The target is the Sporulation and spore germination protein from Micrococcaceae, or possibly one domain of it.

Target sequence: MTAYYVLLDDGGSNGVRFGCNDSLVGMDSAAPDSDPLPAAIGALLQGTGGAGMPGPGAGPAREMYNALADSGLKFLSGSFDGTTVTVYLAGALSLGGVCDIPRVEAQLTQTAVAAVGAIRAEIYVNGQPLKEALRQD

Starting minibinder sequence: GPPPLTHKQLEELARLLEAKNLSALIREEGGFFRITVYRKEPSPDLPPYYEKNAKSFEELKEIIRAQ

Predicted structure:
Amino acid sequence: MTAYYVLLDDGGSNGVRFGCNDSLVGMDSAAPDSDPLPAAIGALLQGTGGAGMPGPGAGPAREMYNALADSGLKFLSGSFDGTTVTVYLAGALSLGGVCDIPRVEAQLTQTAVAAVGAIRAEIYVNGQPLKEALRQD
Amino acid sequence: GPPPLTHKQLEELARLLEAKNLSALIREEGGFFRITVYRKEPSPDLPPYYEKNAKSFEELKEIIRAQ
């Protein structure tokens, strides 16, 4: 399974630039037996703050950031219809600043899509679409 | 096969799972839904997850309620 984290303000050096000049990086781990989606999303939601996390490759030369680390979200359900993966989360959403908005969107969307091979993801927090939940926080 | 789950049906399943302190993944597979239910608290009497096929939204609800 692969969970996606942020390399802060690196000019997109590890992929496509987004948000505040960041890039998105995948961290691979042992796949669960049947369903990587709960495990991959769970890794993002259980993560501590991003400072000090090792980046891709050996050692901690680059630190990864997790915009979800200060939130108290939990995974409720996922559904995949062959095209769209739909994920329901519940709990408290907490952002460190406006740059965390695109970071949260990118981390959750790419992690969900990669986990099941979807074309797109639809993420809900406490019954609201993620984009709306991020605006109200 | 069964009709695709609507957003309202998915939302209802998510609330039912939350009320029982469970989580799940539902996949649409040729002619049925496959649901894997995960338990958040360890239990010596129950496996860490439970998996079953369902032919309808109503069966999905029954599966979750039975956990």

None of these binders was made or assayed; the structures and the effects on binding are all predictions.

Trial 1 changes S to K at position 43, and the predicted effect is positive. Neither side chain keeps hold of the target from this binder loop. Binder Y49 newly rests against target S34, but no direct contact explains the gain. The variant becomes the parent, the best design so far, to which the next substitution is applied.

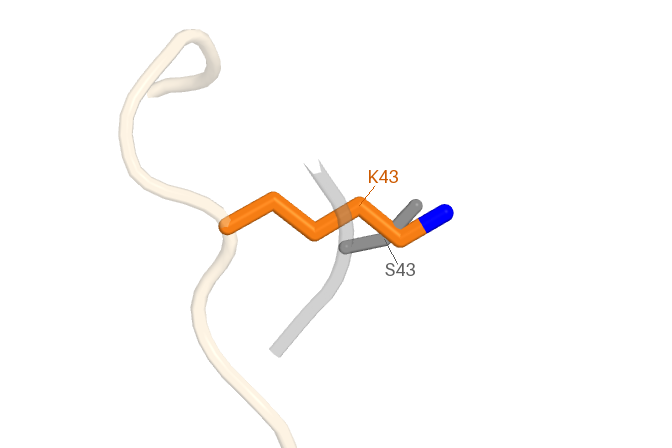
S to K at position 43, with the old side chain gray and the new one orange; target residues, blue in close-ups, are too distant to appear here. Each close-up shows one of several predicted models, with close polar atoms joined by dashes; the discussion ignores those that don't recur across predictions.

Trial 2, A to W at position 24, comes out far behind in the prediction. A24 lies in the binder's first strand and makes backbone hydrogen bonds with target L76 and G78. With tryptophan, no reliable bound arrangement emerges, probably because the large ring does not fit beside the paired strands.

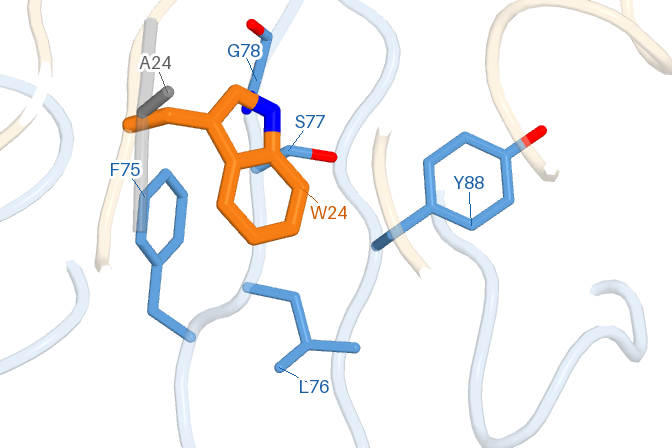
A to W at position 24, overlaid on the parent's pose, with target F75, L76, S77, G78 and Y88.

In trial 3, L to A at position 25 is predicted to impair binding severely. The leucine, also in the first strand, lies against target D35 and G78, whereas the alanine variant cannot be placed on the target with confidence. A methyl group presumably covers too little surface to support the strand pairing.

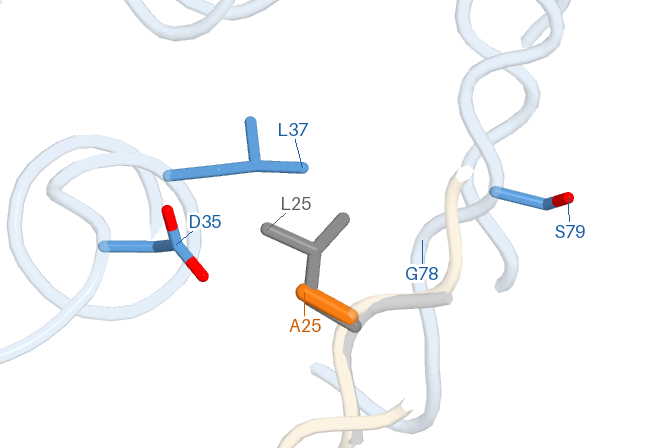
L to A at position 25, overlaid on the parent's pose, with target D35, L37, G78 and S79.

Trial 4 changes L to F at position 25 and comes out ahead in the prediction. The phenylalanine keeps the contacts with target D35 and G78 and also reaches L37, S79, F80 and V116, while binder T36 gains a hydrogen bond to target D35. The ring appears to fill a largely hydrophobic patch between the target's strand and helices better than leucine does. F25 joins K43 in the parent.

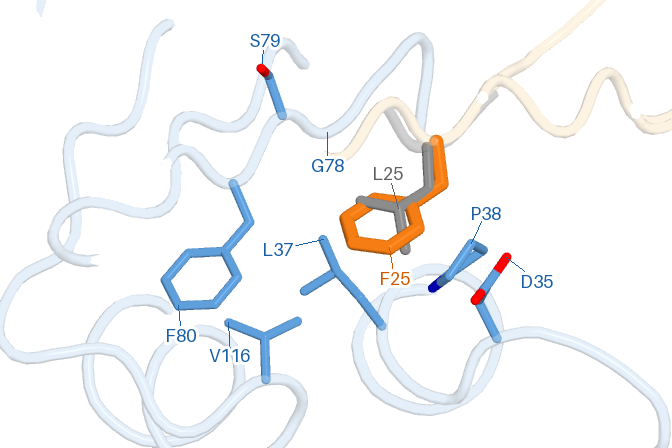
L to F at position 25, with target D35, L37, P38, G78, S79, F80 and V116.

For trial 5, A to L at position 24, the predicted effect is strongly negative. The backbone hydrogen bonds to target L76 and G78 survive, and binder S23 and Y38 gain bonds to the target backbone. However, binder L10, E11 and S23 lose their packing against target S79, Y88 and L76, respectively. Together with the tryptophan result, this suggests that bulk here disturbs the fit of the binder's first helix and strand.

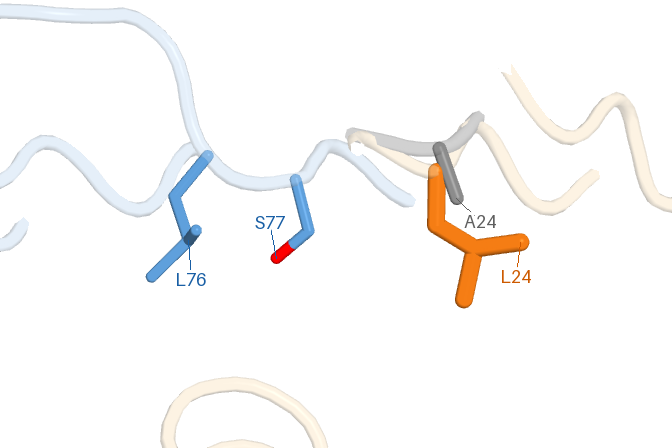
A to L at position 24, with target L76 and S77.

Trial 6, Y to T at position 38, is predicted to be harmful. From the binder's second strand, the tyrosine touches target S34 and P38 and forms a hydrogen bond with D35. Threonine makes no lasting contact. It also carries a hydroxyl, but is probably too short to bring it to the target.

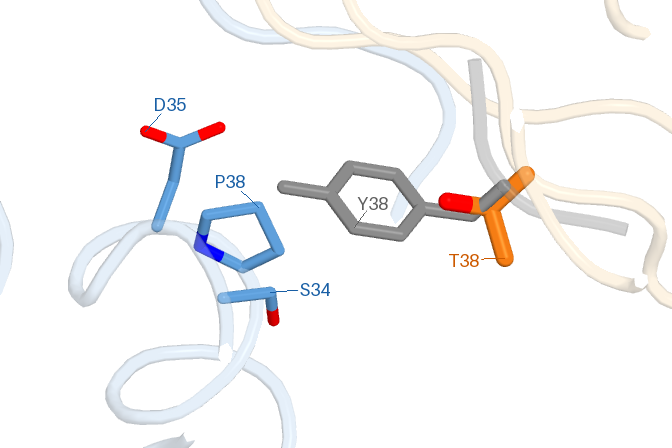
Y to T at position 38, with target S34, D35 and P38.

In trial 7, D to G at position 45 is predicted to improve binding. The aspartate in this binder loop has no stable partner on the target, while the glycine backbone forms a hydrogen bond with target S34. Binder E41 now meets target K74, and binder P42 settles against target P38 and F75. Binder E51 is no longer near the like charge of target D35, although binder L10 and Y38 give up contacts with target S79 and S34, respectively. Glycine's backbone freedom may let the loop lie closer, and shedding a negative charge near target D33 may also help. The parent now carries F25, K43 and G45.

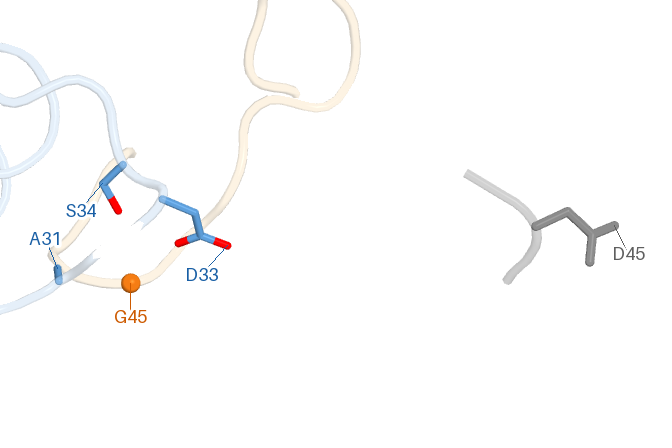
D to G at position 45, with the earlier binder overlaid on the new pose beside target A31, D33 and S34.

Trial 8 changes P to A at position 42 and comes out behind in the prediction. Alanine loses the proline's contacts with target P38 and F75, and its loop neighbours E41 and P44 let go of target K74 and M1. The proline ring likely provides both a nonpolar surface and a restraint on the loop's shape.

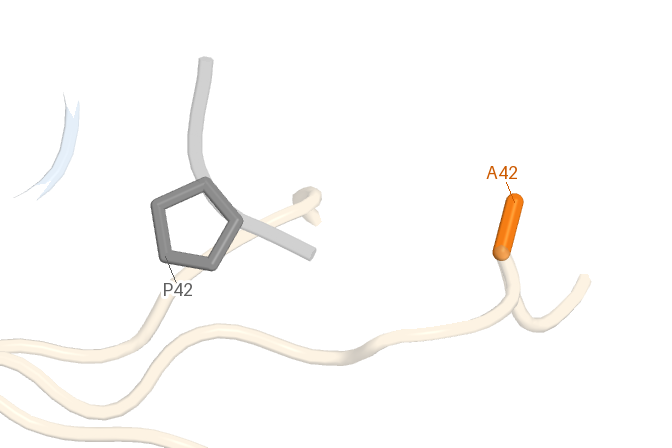
P to A at position 42, with the parent overlaid on the new pose and no target residue near enough to draw.

Trial 9, H to F at position 7, is predicted to be very harmful. In the binder's first helix, the histidine forms hydrogen bonds with target Y88 and Y124 and leans on Y124. Phenylalanine still touches Y124 but has no ring nitrogens to bond with the tyrosine hydroxyls, a likely reason for the drop. Farther away, binder E41 and P42 also lose their target contacts.

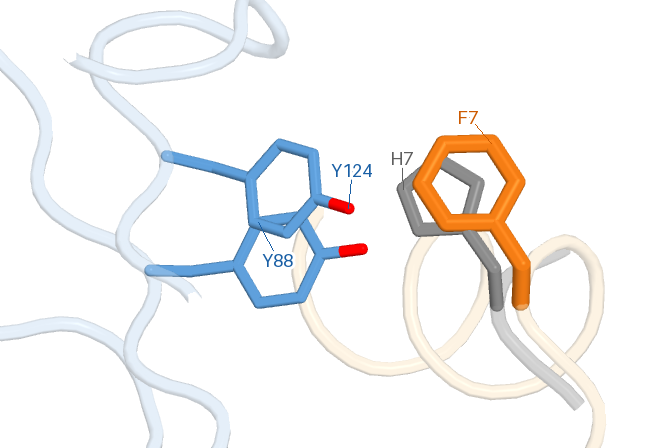
H to F at position 7, with target Y88 and Y124.

Trial 10 changes L to R at position 10, with a negative predicted effect. Both side chains reach from the first helix to target T86 and Y88, and arginine adds a hydrogen bond to target S79. Among other losses, though, binder H7 no longer bonds to target Y124. The new bond apparently does not repay the cost of fitting a long, charged group into this packed site.

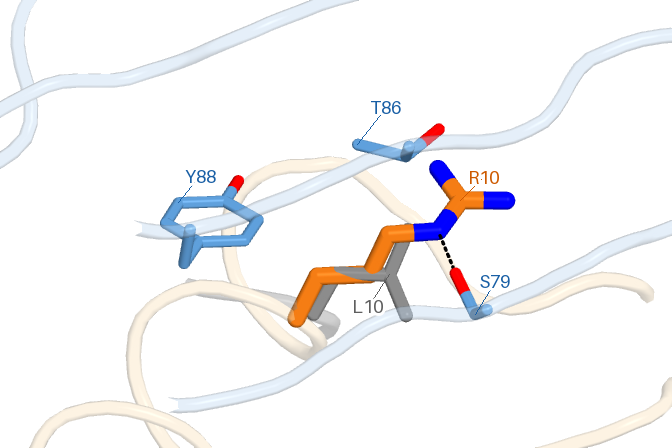
L to R at position 10, with target S79, T86 and Y88.

In trial 11, L to A at position 46 comes out behind in the prediction. The backbone hydrogen bond from this loop residue to target S34 fades to a glancing contact, and binder P44 parts from target A43. Since that bond comes from the backbone, the leucine side chain may contribute indirectly, by positioning the loop.

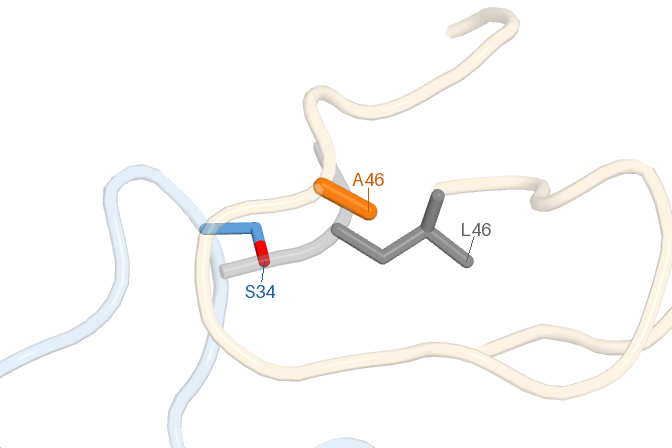
L to A at position 46, with target S34.

Trial 12, S to D at position 23, has a large negative predicted effect. The serine in the binder's first strand sits against target F75 and L76; with aspartate, the binder's placement becomes uncertain. A plausible cause is the cost of stripping water from a carboxylate next to these hydrophobic residues.

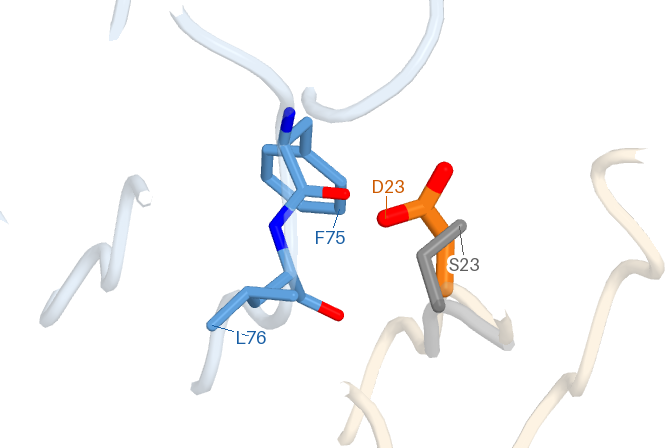
S to D at position 23, overlaid on the parent's pose, with target F75 and L76.

Trial 13 changes K to D at position 43 and is predicted to impair binding. In the current parent, the lysine only grazes target S34, A39 and Q46. Aspartate holds no contact, and binder E41 loses target K74 while binder F25 and P42 lose target P38. Lysine's advantage over both serine and aspartate may reflect loop shape or attraction to the acidic target, but its faint contacts do not settle the question.

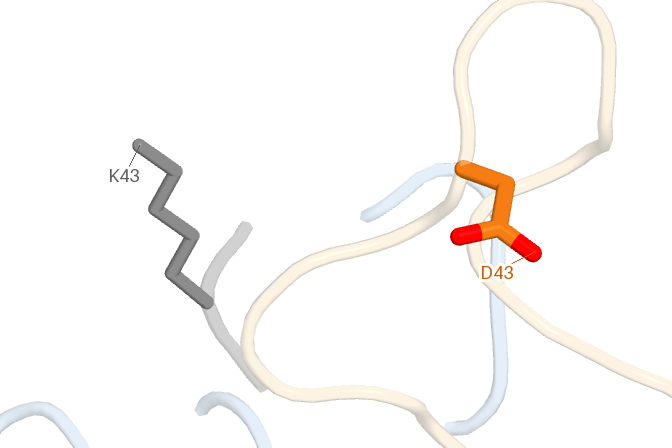
K to D at position 43, with the parent overlaid on the new pose and no target residue near enough to draw.

In trial 14, F to S at position 25 is predicted to be highly harmful. The parent's ring spans target D35, L37, P38, G78, S79, F80 and V116, and the serine variant yields no dependable model of the complex. Leucine outperforms alanine here, and phenylalanine outperforms both leucine and serine, which points to a need for hydrophobic bulk.

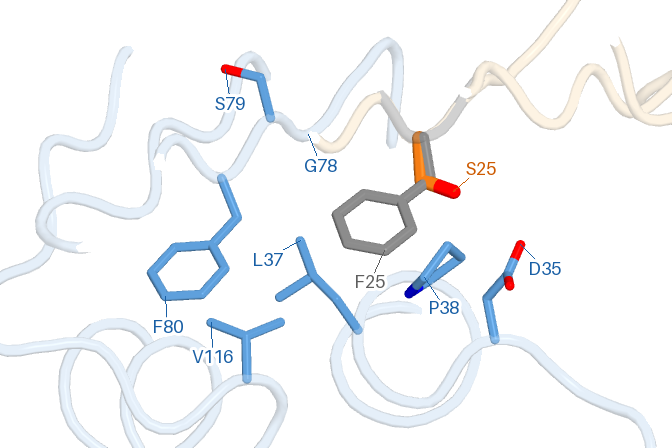
F to S at position 25, overlaid on the parent's pose, with target D35, L37, P38, G78, S79, F80 and V116.

For trial 15, G to A at position 45, the predicted effect is negative. The loop's backbone hydrogen bond from this position to target S34 disappears, although binder Y38 regains contact with that serine. Uncharged alanine misses the bond just as aspartate does, so glycine's benefit probably owes something to its flexibility or small size, beyond the removal of a charge.

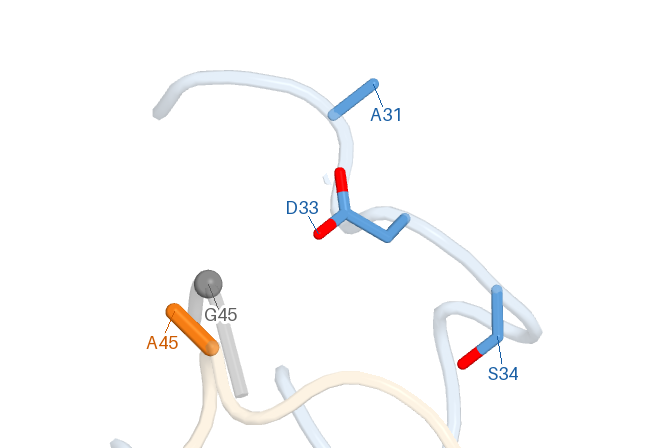
G to A at position 45, with target A31, D33 and S34.

Trial 16, I to F at position 26, comes out behind in the prediction. This first-strand residue keeps its backbone hydrogen bonds with target G78 and F80 and its contact with S79, and the ring also reaches target S77. The binder shifts, however: its F25 and P42 leave target P38, its E41 leaves target K74, and its E51 approaches the like-charged target D35. Making room for the ring seems to cost more than the extra contact returns.

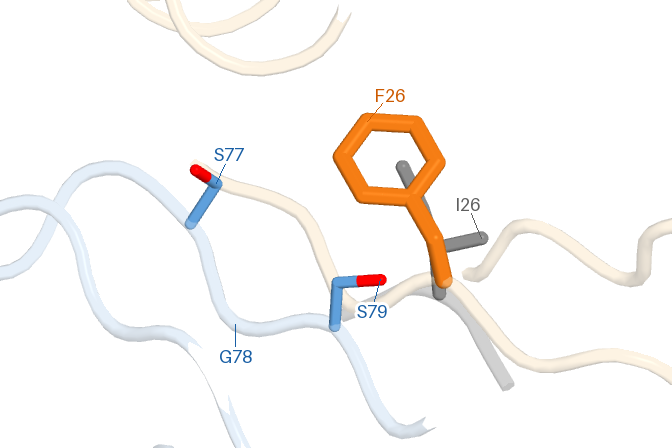
I to F at position 26, with target S77, G78 and S79.

The best design overall is the parent established in trial 7, combining L to F at position 25, S to K at position 43 and D to G at position 45. It comes out far ahead of the starting design in the prediction, and its interface is modelled with confidence.

Final sequence: GPPPLTHKQLEELARLLEAKNLSAFIREEGGFFRITVYRKEPKPGLPPYYEKNAKSFEELKEIIRAQ

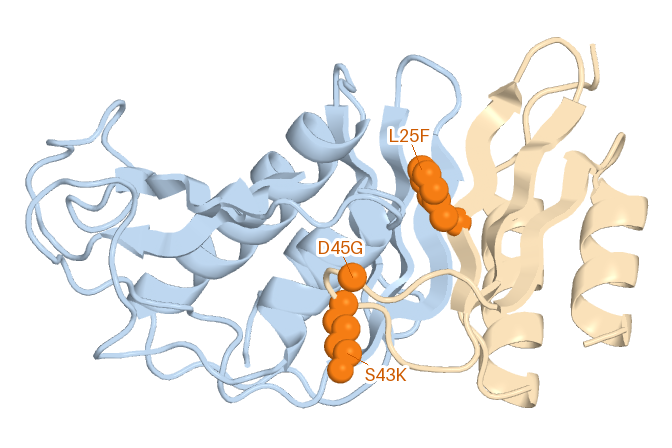
The final complex, with the target pale blue, the binder pale orange and the side chains that differ from the start shown as orange spheres.

Against this target, the predictions favor a binder strand whose backbone at positions 24, 26 and 28 pairs with target L76, G78 and F80. Along that strand, they prefer a small uncharged serine at 23, a small alanine at 24, a large hydrophobic ring at 25 and isoleucine over phenylalanine at 26. In the binder's helix, they favor a hydrogen-bonding histidine at 7 for target Y88 and Y124, and a nonpolar leucine at 10 for target T86 and Y88. Binder position 38 does better with tyrosine's reach to target D35. The following loop fares best with proline at 42 against target P38 and F75, lysine at 43, and glycine and leucine at 45 and 46, whose backbones bond to target S34.

The predictions most strongly disfavor bulk at binder position 24, a small side chain at 25, a negative charge at 23 and a purely nonpolar ring at 7. They also count against substitutions that add a local contact while loosening others, as arginine at 10 and phenylalanine at 26 do.